The site on this target, a plasmid stabilization system protein from the Patescibacteria group, poses a mixed chemical problem. It is essentially one helix on which exposed isoleucine and leucine side chains sit among lysines and an arginine, so a binder has to cover a greasy patch while accommodating the positive charges around it. All structures and effects here are computed rather than measured, with each outcome drawn from a comparison of predicted interfaces.

The target sequence is: MKISYIYYHPQFRRSFLNLPRKIQKTAKIKTILFKNNPFTSSLKTHKLSGKLKEHWSFVIGGQYRIIFIFEDNNVIFLDIGTHDIYK

The starting minibinder, 83 residues long, is: MTAEELVEKVKAEYPEFADATPEEDQIVVDLFNAAKGQYGEDEIEAFINWLEEDDDDDEDSPLDAYMQAALIVLLKEWLKELQ

Folding the sequences together gives this model.
Amino acid sequence: MKISYIYYHPQFRRSFLNLPRKIQKTAKIKTILFKNNPFTSSLKTHKLSGKLKEHWSFVIGGQYRIIFIFEDNNVIFLDIGTHDIYK
Amino acid sequence: MTAEELVEKVKAEYPEFADATPEEDQIVVDLFNAAKGQYGEDEIEAFINWLEEDDDDDEDSPLDAYMQAALIVLLKEWLKELQ
């Protein structure tokens, strides 16, 4: 499965700018893998449950992850950060 | 260039990755294959410069550092090909 386009929610953009620079770089690199195959094993992509049903997450590094949703052949990146973004 | 040539070149330019495992090398190969077709010519030099900026944070994983080095090498090779 290939992603045609990634849309960035304003909250994602704000959160990204506040990350350590090293995490910003890792996020961009992991997004390269994600766009080619969102289920690349190193990303540990999984569907969330409870309040966040229909939301998905993949790992950036350390405790950081991206929350996203699928929209047809596209995705929307909703937020990036630590476990607290699940709230 | 091939994915194997990228791995060799990265280890030549960044000797700290010489002992990378086959599993780690495979992730670099995956990055090589995934990056194909994702870049516009206009962005490559700026992206290289941004990637090469010093980080103040040491909490990088060795694999993430390997992937960053690999992407830098790959982008530089592509920049040469566009001249």

At the outset, binder residues Leu31, Ala34, Tyr39, Met67 and Leu71 cover the patch formed by the target's Ile29, Ile32 and Leu33. The binder's Trp50 lies further along the target helix, and an acidic loop following binder helix 3 meets the target's Arg21, Lys22 and Lys25. Each mutant carries one substitution and is compared with the parent sequence, meaning the best design up to that point.

## Glycine in place of Asp58

Asp58, in the binder's acidic loop, has no consistent partner on the target. With glycine here, predicted affinity increases, and the mutant becomes the parent sequence. Gly58 only grazes the target's Lys22, but elsewhere the binder's Asp64 gains a salt bridge to target Lys30, and its Met67 reaches target Leu33. Glycine's backbone freedom may let the loop and the following helix settle more comfortably.

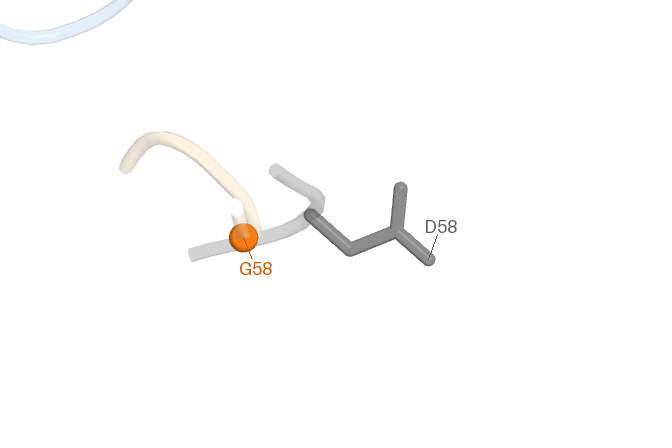
Glycine (orange) in place of Asp58 (gray), with no target residue, blue in these close-ups, near enough to be drawn. Dashes in these pictures mark polar contacts in a single prediction; only those that persist from model to model count as bonds in the text.

## Proline in place of Asp64

Asp64, in binder helix 4, rests against the target's Thr26 and pairs with its Lys30. Proline decreases predicted affinity sharply and is not kept. The mutant cannot be placed reliably on the target, so there are no contacts to read. Proline removes both the charge and the backbone NH, and either loss could matter.

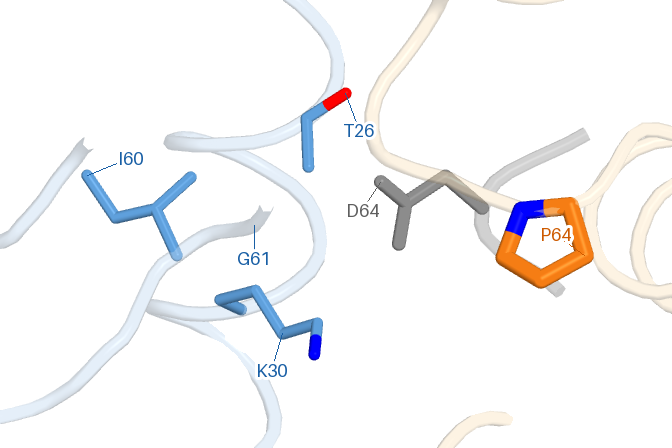
Proline in place of Asp64, with target Thr26, Lys30, Ile60 and Gly61.

## Glutamine in place of Trp50

Trp50, in binder helix 3, spreads across the target's Gln24, Lys25 and Lys28, and its backbone hydrogen-bonds to Lys25. Predicted affinity decreases with glutamine, so tryptophan stays. Gln50 keeps the backbone bond and adds a hydrogen bond to Lys28, but its packing shrinks to that one lysine, and the binder's Gln38 loses its hold on the target. A broad ring probably covers the lysines' hydrocarbon stems better than a small amide can.

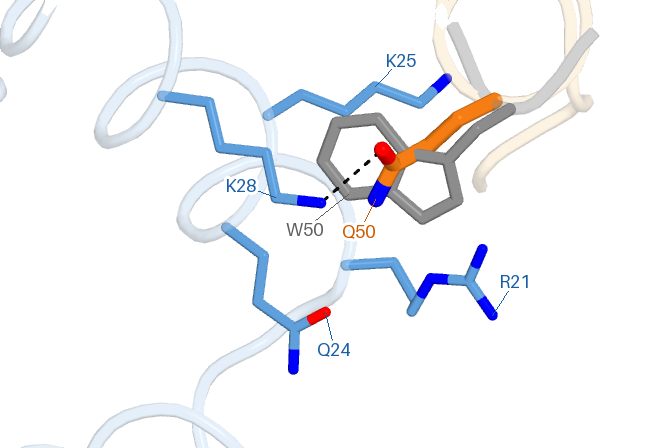
Glutamine in place of Trp50, with target Arg21, Gln24, Lys25 and Lys28.

## Lysine in place of Ala35

Ala35, in binder helix 2, makes only glancing contact with the target's Ile32. Lysine brings a large decrease in predicted affinity and is dropped. Lys35 just reaches target Asn36, while the binder's Leu31 loses target Ile32 and its Ala34 loses both Ile32 and Leu33. New contacts from helices 3 and 4 do not compensate. The long, charged side chain seems to push helix 2 away from the hydrophobic patch.

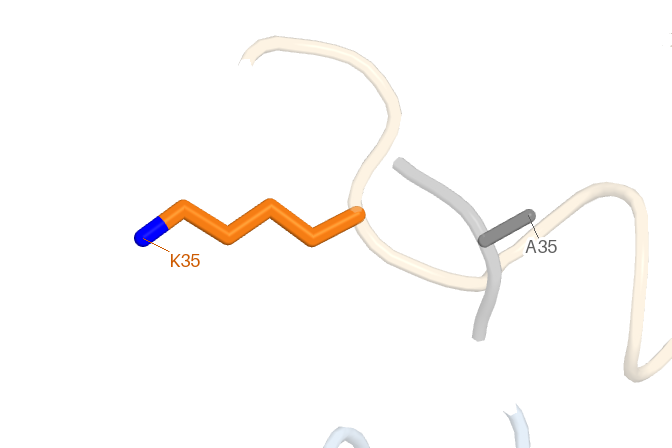
Lysine in place of Ala35, with the old binder laid onto the new pose and no target residue near enough to be drawn.

## Methionine in place of Asp60

The binder's loop residue Asp60 lies against the target's Lys22. Methionine increases predicted affinity and is carried forward alongside Gly58. Met60 meets the same lysine, and the binder's Asp57 gains contact with target Arg21 and a backbone-to-backbone hydrogen bond with Lys22. A flexible nonpolar side chain may suit the lysine's stem and help seat the loop.

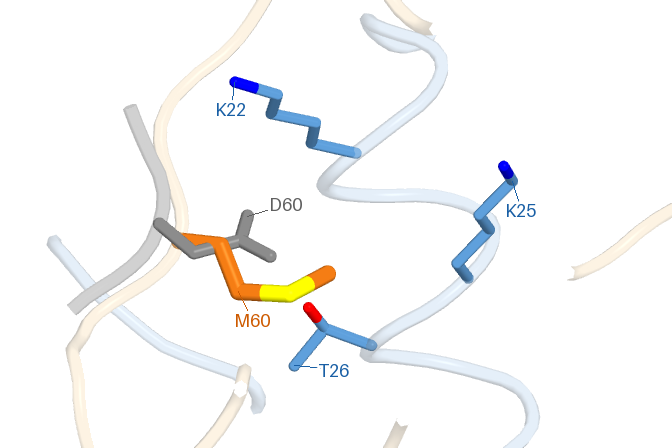
Methionine in place of Asp60, with target Lys22, Lys25 and Thr26.

## Tyrosine in place of Leu51

Leu51, in binder helix 3, leans on the target's Lys25 and hydrogen-bonds to it through the backbone. Predicted affinity is essentially unchanged by tyrosine, and the parent sequence stands. Tyr51 keeps both interactions and reaches target Ile29, while the binder's Asp57 loses its packing against target Arg21. The gain and loss may cancel.

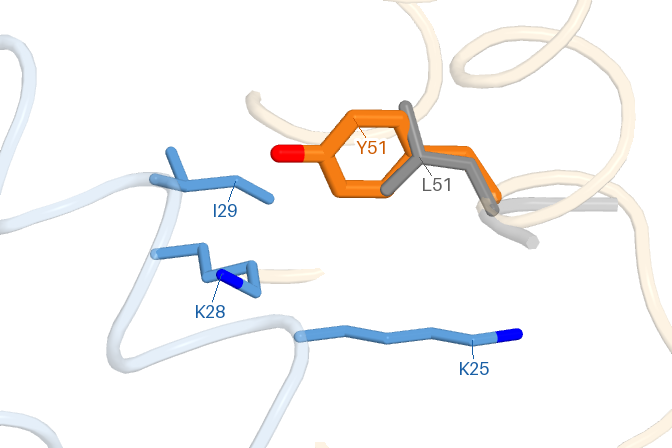
Tyrosine in place of Leu51, with target Lys25, Lys28 and Ile29.

## Arginine in place of Glu59

Glu59, in the binder's acidic loop, brushes the target's Lys22 and Ile23. Reversing its charge decreases predicted affinity, so glutamate remains. Arg59 skims Lys22, and the binder's Gly58 gains a backbone hydrogen bond to that lysine, but neighboring Asp57 loses its own, along with its packing against target Arg21. Repulsion from this basic surface plausibly shifts the loop.

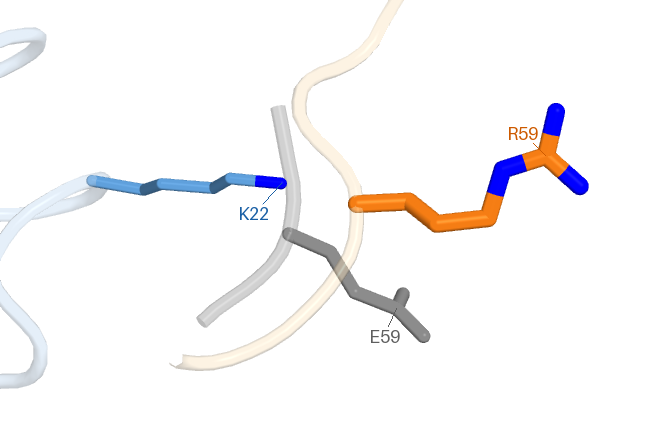
Arginine in place of Glu59, with target Lys22.

## Glutamate in place of Gly58

The binder's Gly58 sits lightly beside the target's Pro20 and Lys22. Predicted affinity decreases steeply with glutamate, and glycine is retained. Glu58 actually touches more of the target, meeting Pro20, Lys22 and Ile23 and forming a backbone hydrogen bond to Lys22. However, the binder's Asp57 loses packing against target Pro20 and Arg21, and its Trp50 loses the bond to target Lys25. Both acids trail glycine here, suggesting that loop shape matters more than added charge.

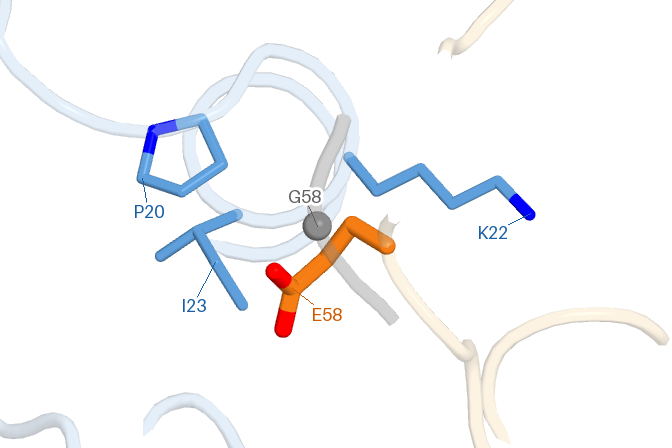
Glutamate in place of Gly58, with target Pro20, Lys22 and Ile23.

## Isoleucine in place of Asp57

The binder's Asp57 nestles against the target's Pro20 and Arg21 and hydrogen-bonds to the backbones of Arg21 and Lys22. Isoleucine decreases predicted affinity and is set aside. The hydrogen bonds disappear, leaving faint contact with Pro20 and Lys22. Aspartate probably caps the start of the target helix, where backbone NH groups lack partners, which a hydrocarbon side chain cannot do.

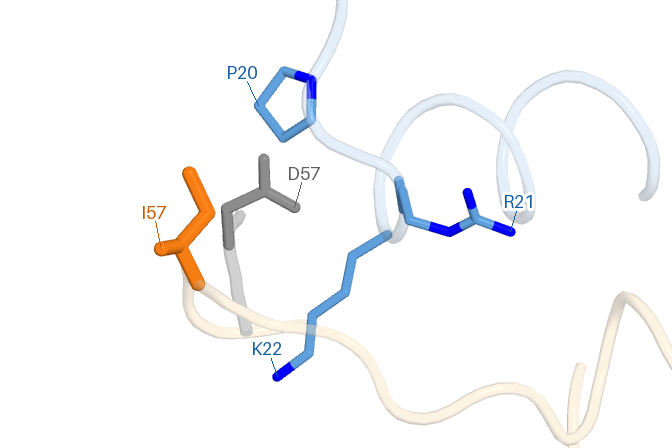
Isoleucine in place of Asp57, with target Pro20, Arg21 and Lys22.

## Tryptophan in place of Asp64

The binder's Asp64 still contacts target Thr26 and forms its salt bridge with Lys30. This substitution causes a large decrease in predicted affinity, and aspartate stays. Trp64 touches both residues but cannot form the salt bridge. The binder's Met67 also loses Lys30, and the contacts of its Asp57 rearrange. Since proline fares badly too, the charge pair is the likely common factor.

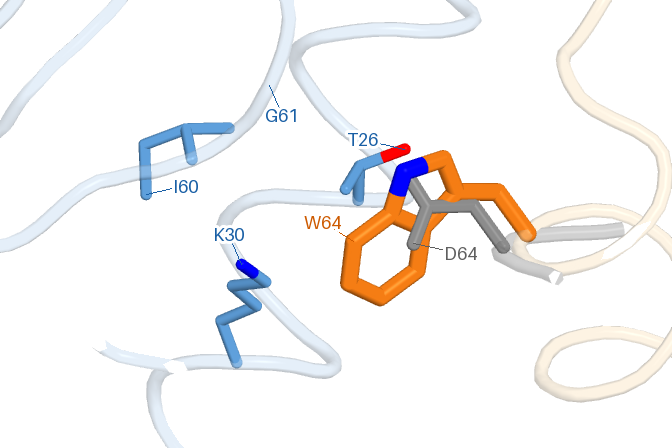
Tryptophan in place of Asp64, with target Thr26, Lys30, Ile60 and Gly61.

## Isoleucine in place of Gln38

Gln38, in the loop after binder helix 2, touches the target's Ile32 and Lys35 and hydrogen-bonds to the Ile32 backbone. Predicted affinity holds about level with isoleucine, leaving the parent sequence as it is. Ile38 hardly reaches Ile32, which loses the binder's Tyr39 but gains its Phe47. Either the hydrogen bond is worth little or the repacking offsets its loss.

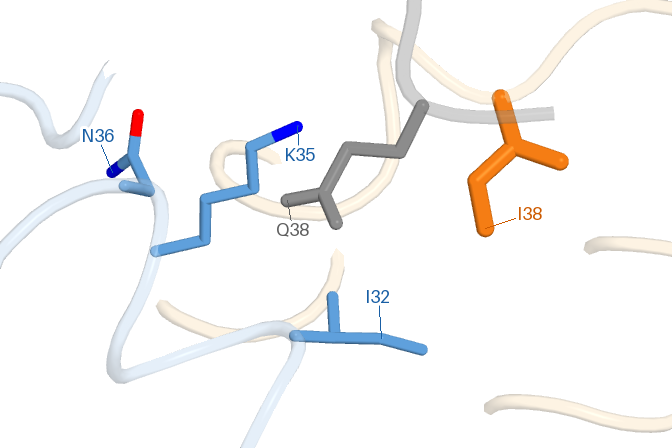
Isoleucine in place of Gln38, with target Ile32, Lys35 and Asn36.

## Tyrosine in place of Glu52

Glu52, at the end of binder helix 3, is just within reach of the target's Lys25. The mutant shows a decrease in predicted affinity and is not adopted. Tyr52 finds no lasting partner, the binder's Trp50 loses its bond to Lys25, and its Asp57 loses packing against target Arg21. Glutamate may contribute through longer-range attraction to the basic helix.

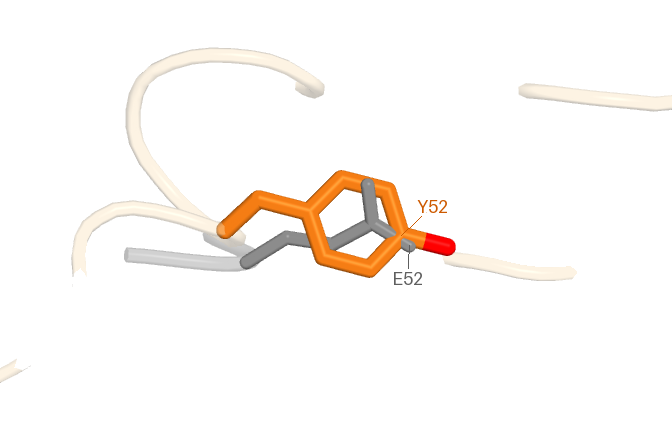
Tyrosine in place of Glu52, with no target residue near enough to be drawn.

## Tyrosine in place of Asp55

Asp55, in the binder's loop, sits among the target's Arg21, Lys22 and Lys25 and forms a salt bridge with the last. Predicted affinity decreases with tyrosine, so the parent sequence is kept. Tyr55 holds on to Arg21 alone, and the binder's Trp50 loses its bond to Lys25. A compact carboxylate appears to suit this cluster, perhaps also positioning Lys25 against the binder backbone.

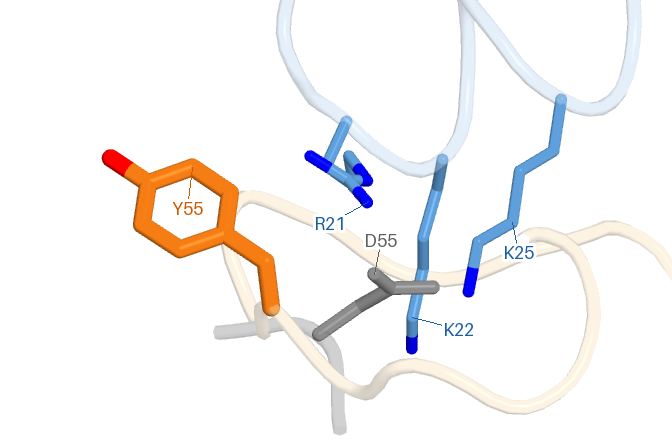
Tyrosine in place of Asp55, with target Arg21, Lys22 and Lys25.

## Tyrosine in place of Asp57

Here an aromatic ring replaces the binder aspartate that meets target Pro20 and bonds to the backbones of Arg21 and Lys22. The result is a decrease in predicted affinity, and Asp57 stays. Tyr57 makes no persistent contact with the target. As with isoleucine, the likely cost is the loss of a short hydrogen-bond acceptor at the helix tip.

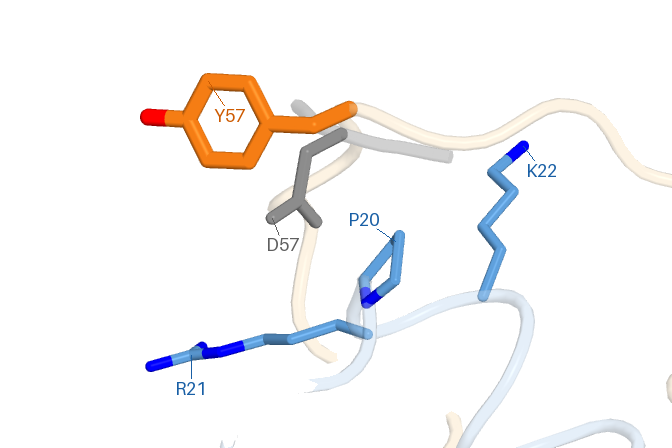
Tyrosine in place of Asp57, with target Pro20, Arg21 and Lys22.

## Tyrosine in place of Phe47

Phe47, in binder helix 3, rests on the target's Lys28. Adding a hydroxyl decreases predicted affinity, and phenylalanine is retained. Tyr47 makes only marginal contact with target Lys28, Ile29 and Ile32. The polar group may be hard to accommodate beside the hydrophobic patch.

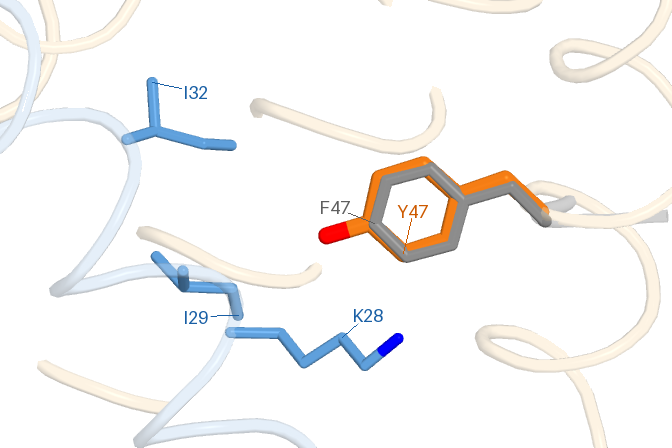
Tyrosine in place of Phe47, with target Lys28, Ile29 and Ile32.

## Threonine in place of Ala35

The binder's Ala35, in light contact with target Ile32, now gives way to a modestly larger residue. Predicted affinity decreases, and alanine stays. Thr35 touches Ile32 just as lightly and the binder's Phe47 gains contact with it, so the contacts do not explain the result. Taken with lysine, it suggests a preference for a small, nonpolar, helix-favoring residue.

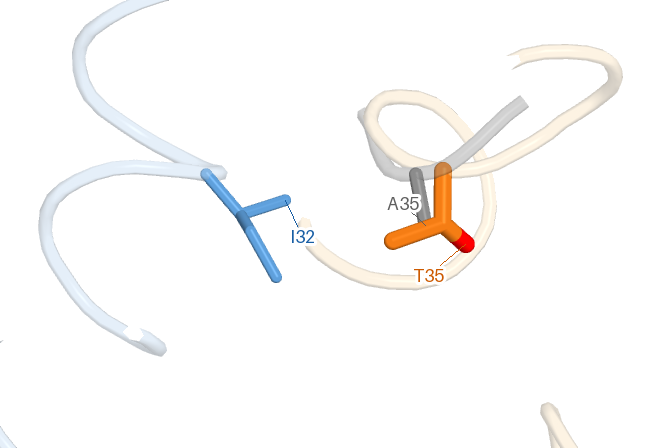
Threonine in place of Ala35, with target Ile32.

## Glutamine in place of Glu59

This substitution neutralizes the binder's Glu59, on the fringe of target Lys22 and Ile23. There is no appreciable change in predicted affinity, and the parent sequence stands. Gln59 makes the same slight contacts, so a negative charge seems dispensable here.

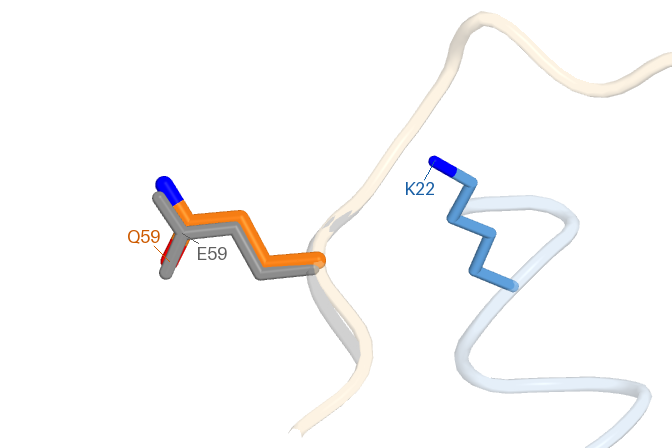
Glutamine in place of Glu59, with target Lys22.

## Aspartate in place of Glu59

Aspartate keeps the charge of the binder's Glu59 but shortens its reach toward target Lys22 and Ile23. Predicted affinity stays about the same, and the substitution is not carried forward. Asp59 still grazes both residues, although the binder's Asp57 loses packing against target Arg21. The position looks tolerant, with only the long, positive arginine disfavored among the residues tried.

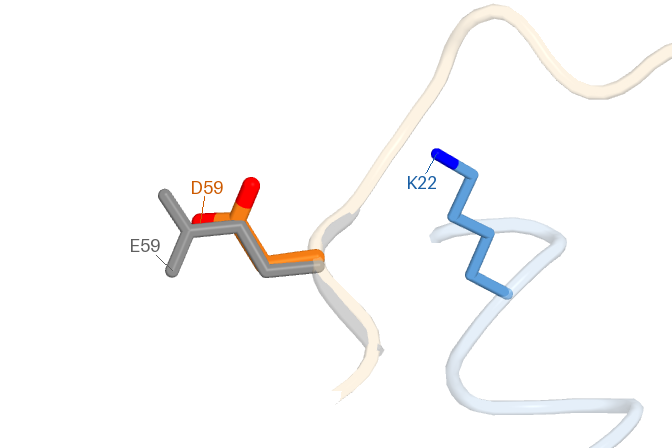
Aspartate in place of Glu59, with target Lys22.

## Phenylalanine in place of Tyr39

Tyr39, in the loop after binder helix 2, lies against the target's Ile32. Removing its hydroxyl increases predicted affinity, and this mutant becomes the parent sequence. Phe39 meets the same isoleucine, so the contacts alone do not account for the gain. A wholly nonpolar ring may simply be easier to bury there.

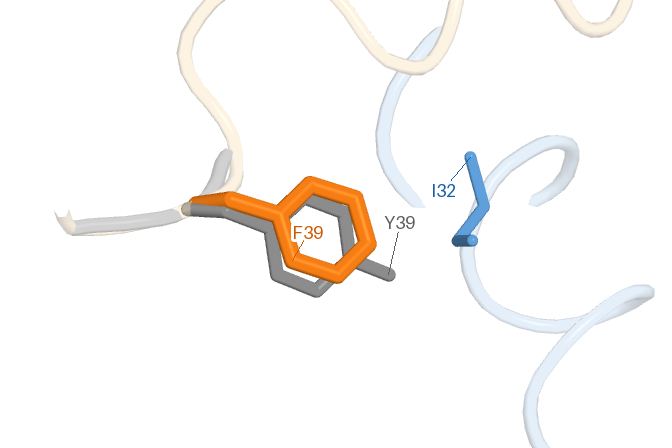
Phenylalanine in place of Tyr39, with target Ile32.

## What the predictions favor

The best design combines Phe39, Gly58 and Met60. Its interface is modelled with confidence, and its predicted affinity is far higher than that of the starting design.

Its sequence is: MTAEELVEKVKAEYPEFADATPEEDQIVVDLFNAAKGQFGEDEIEAFINWLEEDDDDGEMSPLDAYMQAALIVLLKEWLKELQ

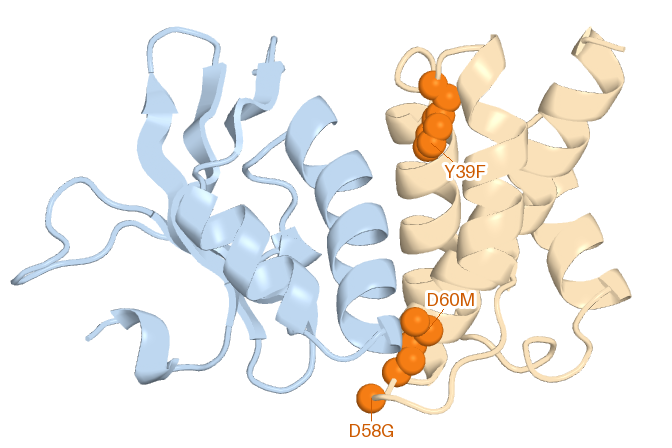
The final complex, with the target in pale blue, the binder in pale orange and the substituted residues Phe39, Gly58 and Met60 as orange spheres.

Over the target's Ile29, Ile32 and Leu33, the predictions favor a close nonpolar cover, supplied by the binder's Leu31, Ala34, Phe39, Met67 and Leu71. Of these only position 39 is varied, so the case for the others rests on their modelled contacts. Phenylalanine is preferred to tyrosine at binder positions 39 and 47, alanine to larger polar residues at 35, and tryptophan to glutamine at 50, where the ring covers lysine stems.

Against the target's basic residues, the predictions favor well-placed acids: binder Asp55 for target Lys25, binder Asp64 for target Lys30, and binder Asp57 for the backbone at the start of the target helix, with the binder's Glu52 in apparent support. More acid is not always better, since the loop does best with glycine at 58 and methionine at 60. Binder positions 38, 51 and 59 allow some variation. The changes to avoid are positive charge at 35 or 59, proline at 64, and bulky uncharged residues in place of those key acids. Extra contacts from one side chain are a poor guide to predicted affinity when its neighbors lose theirs.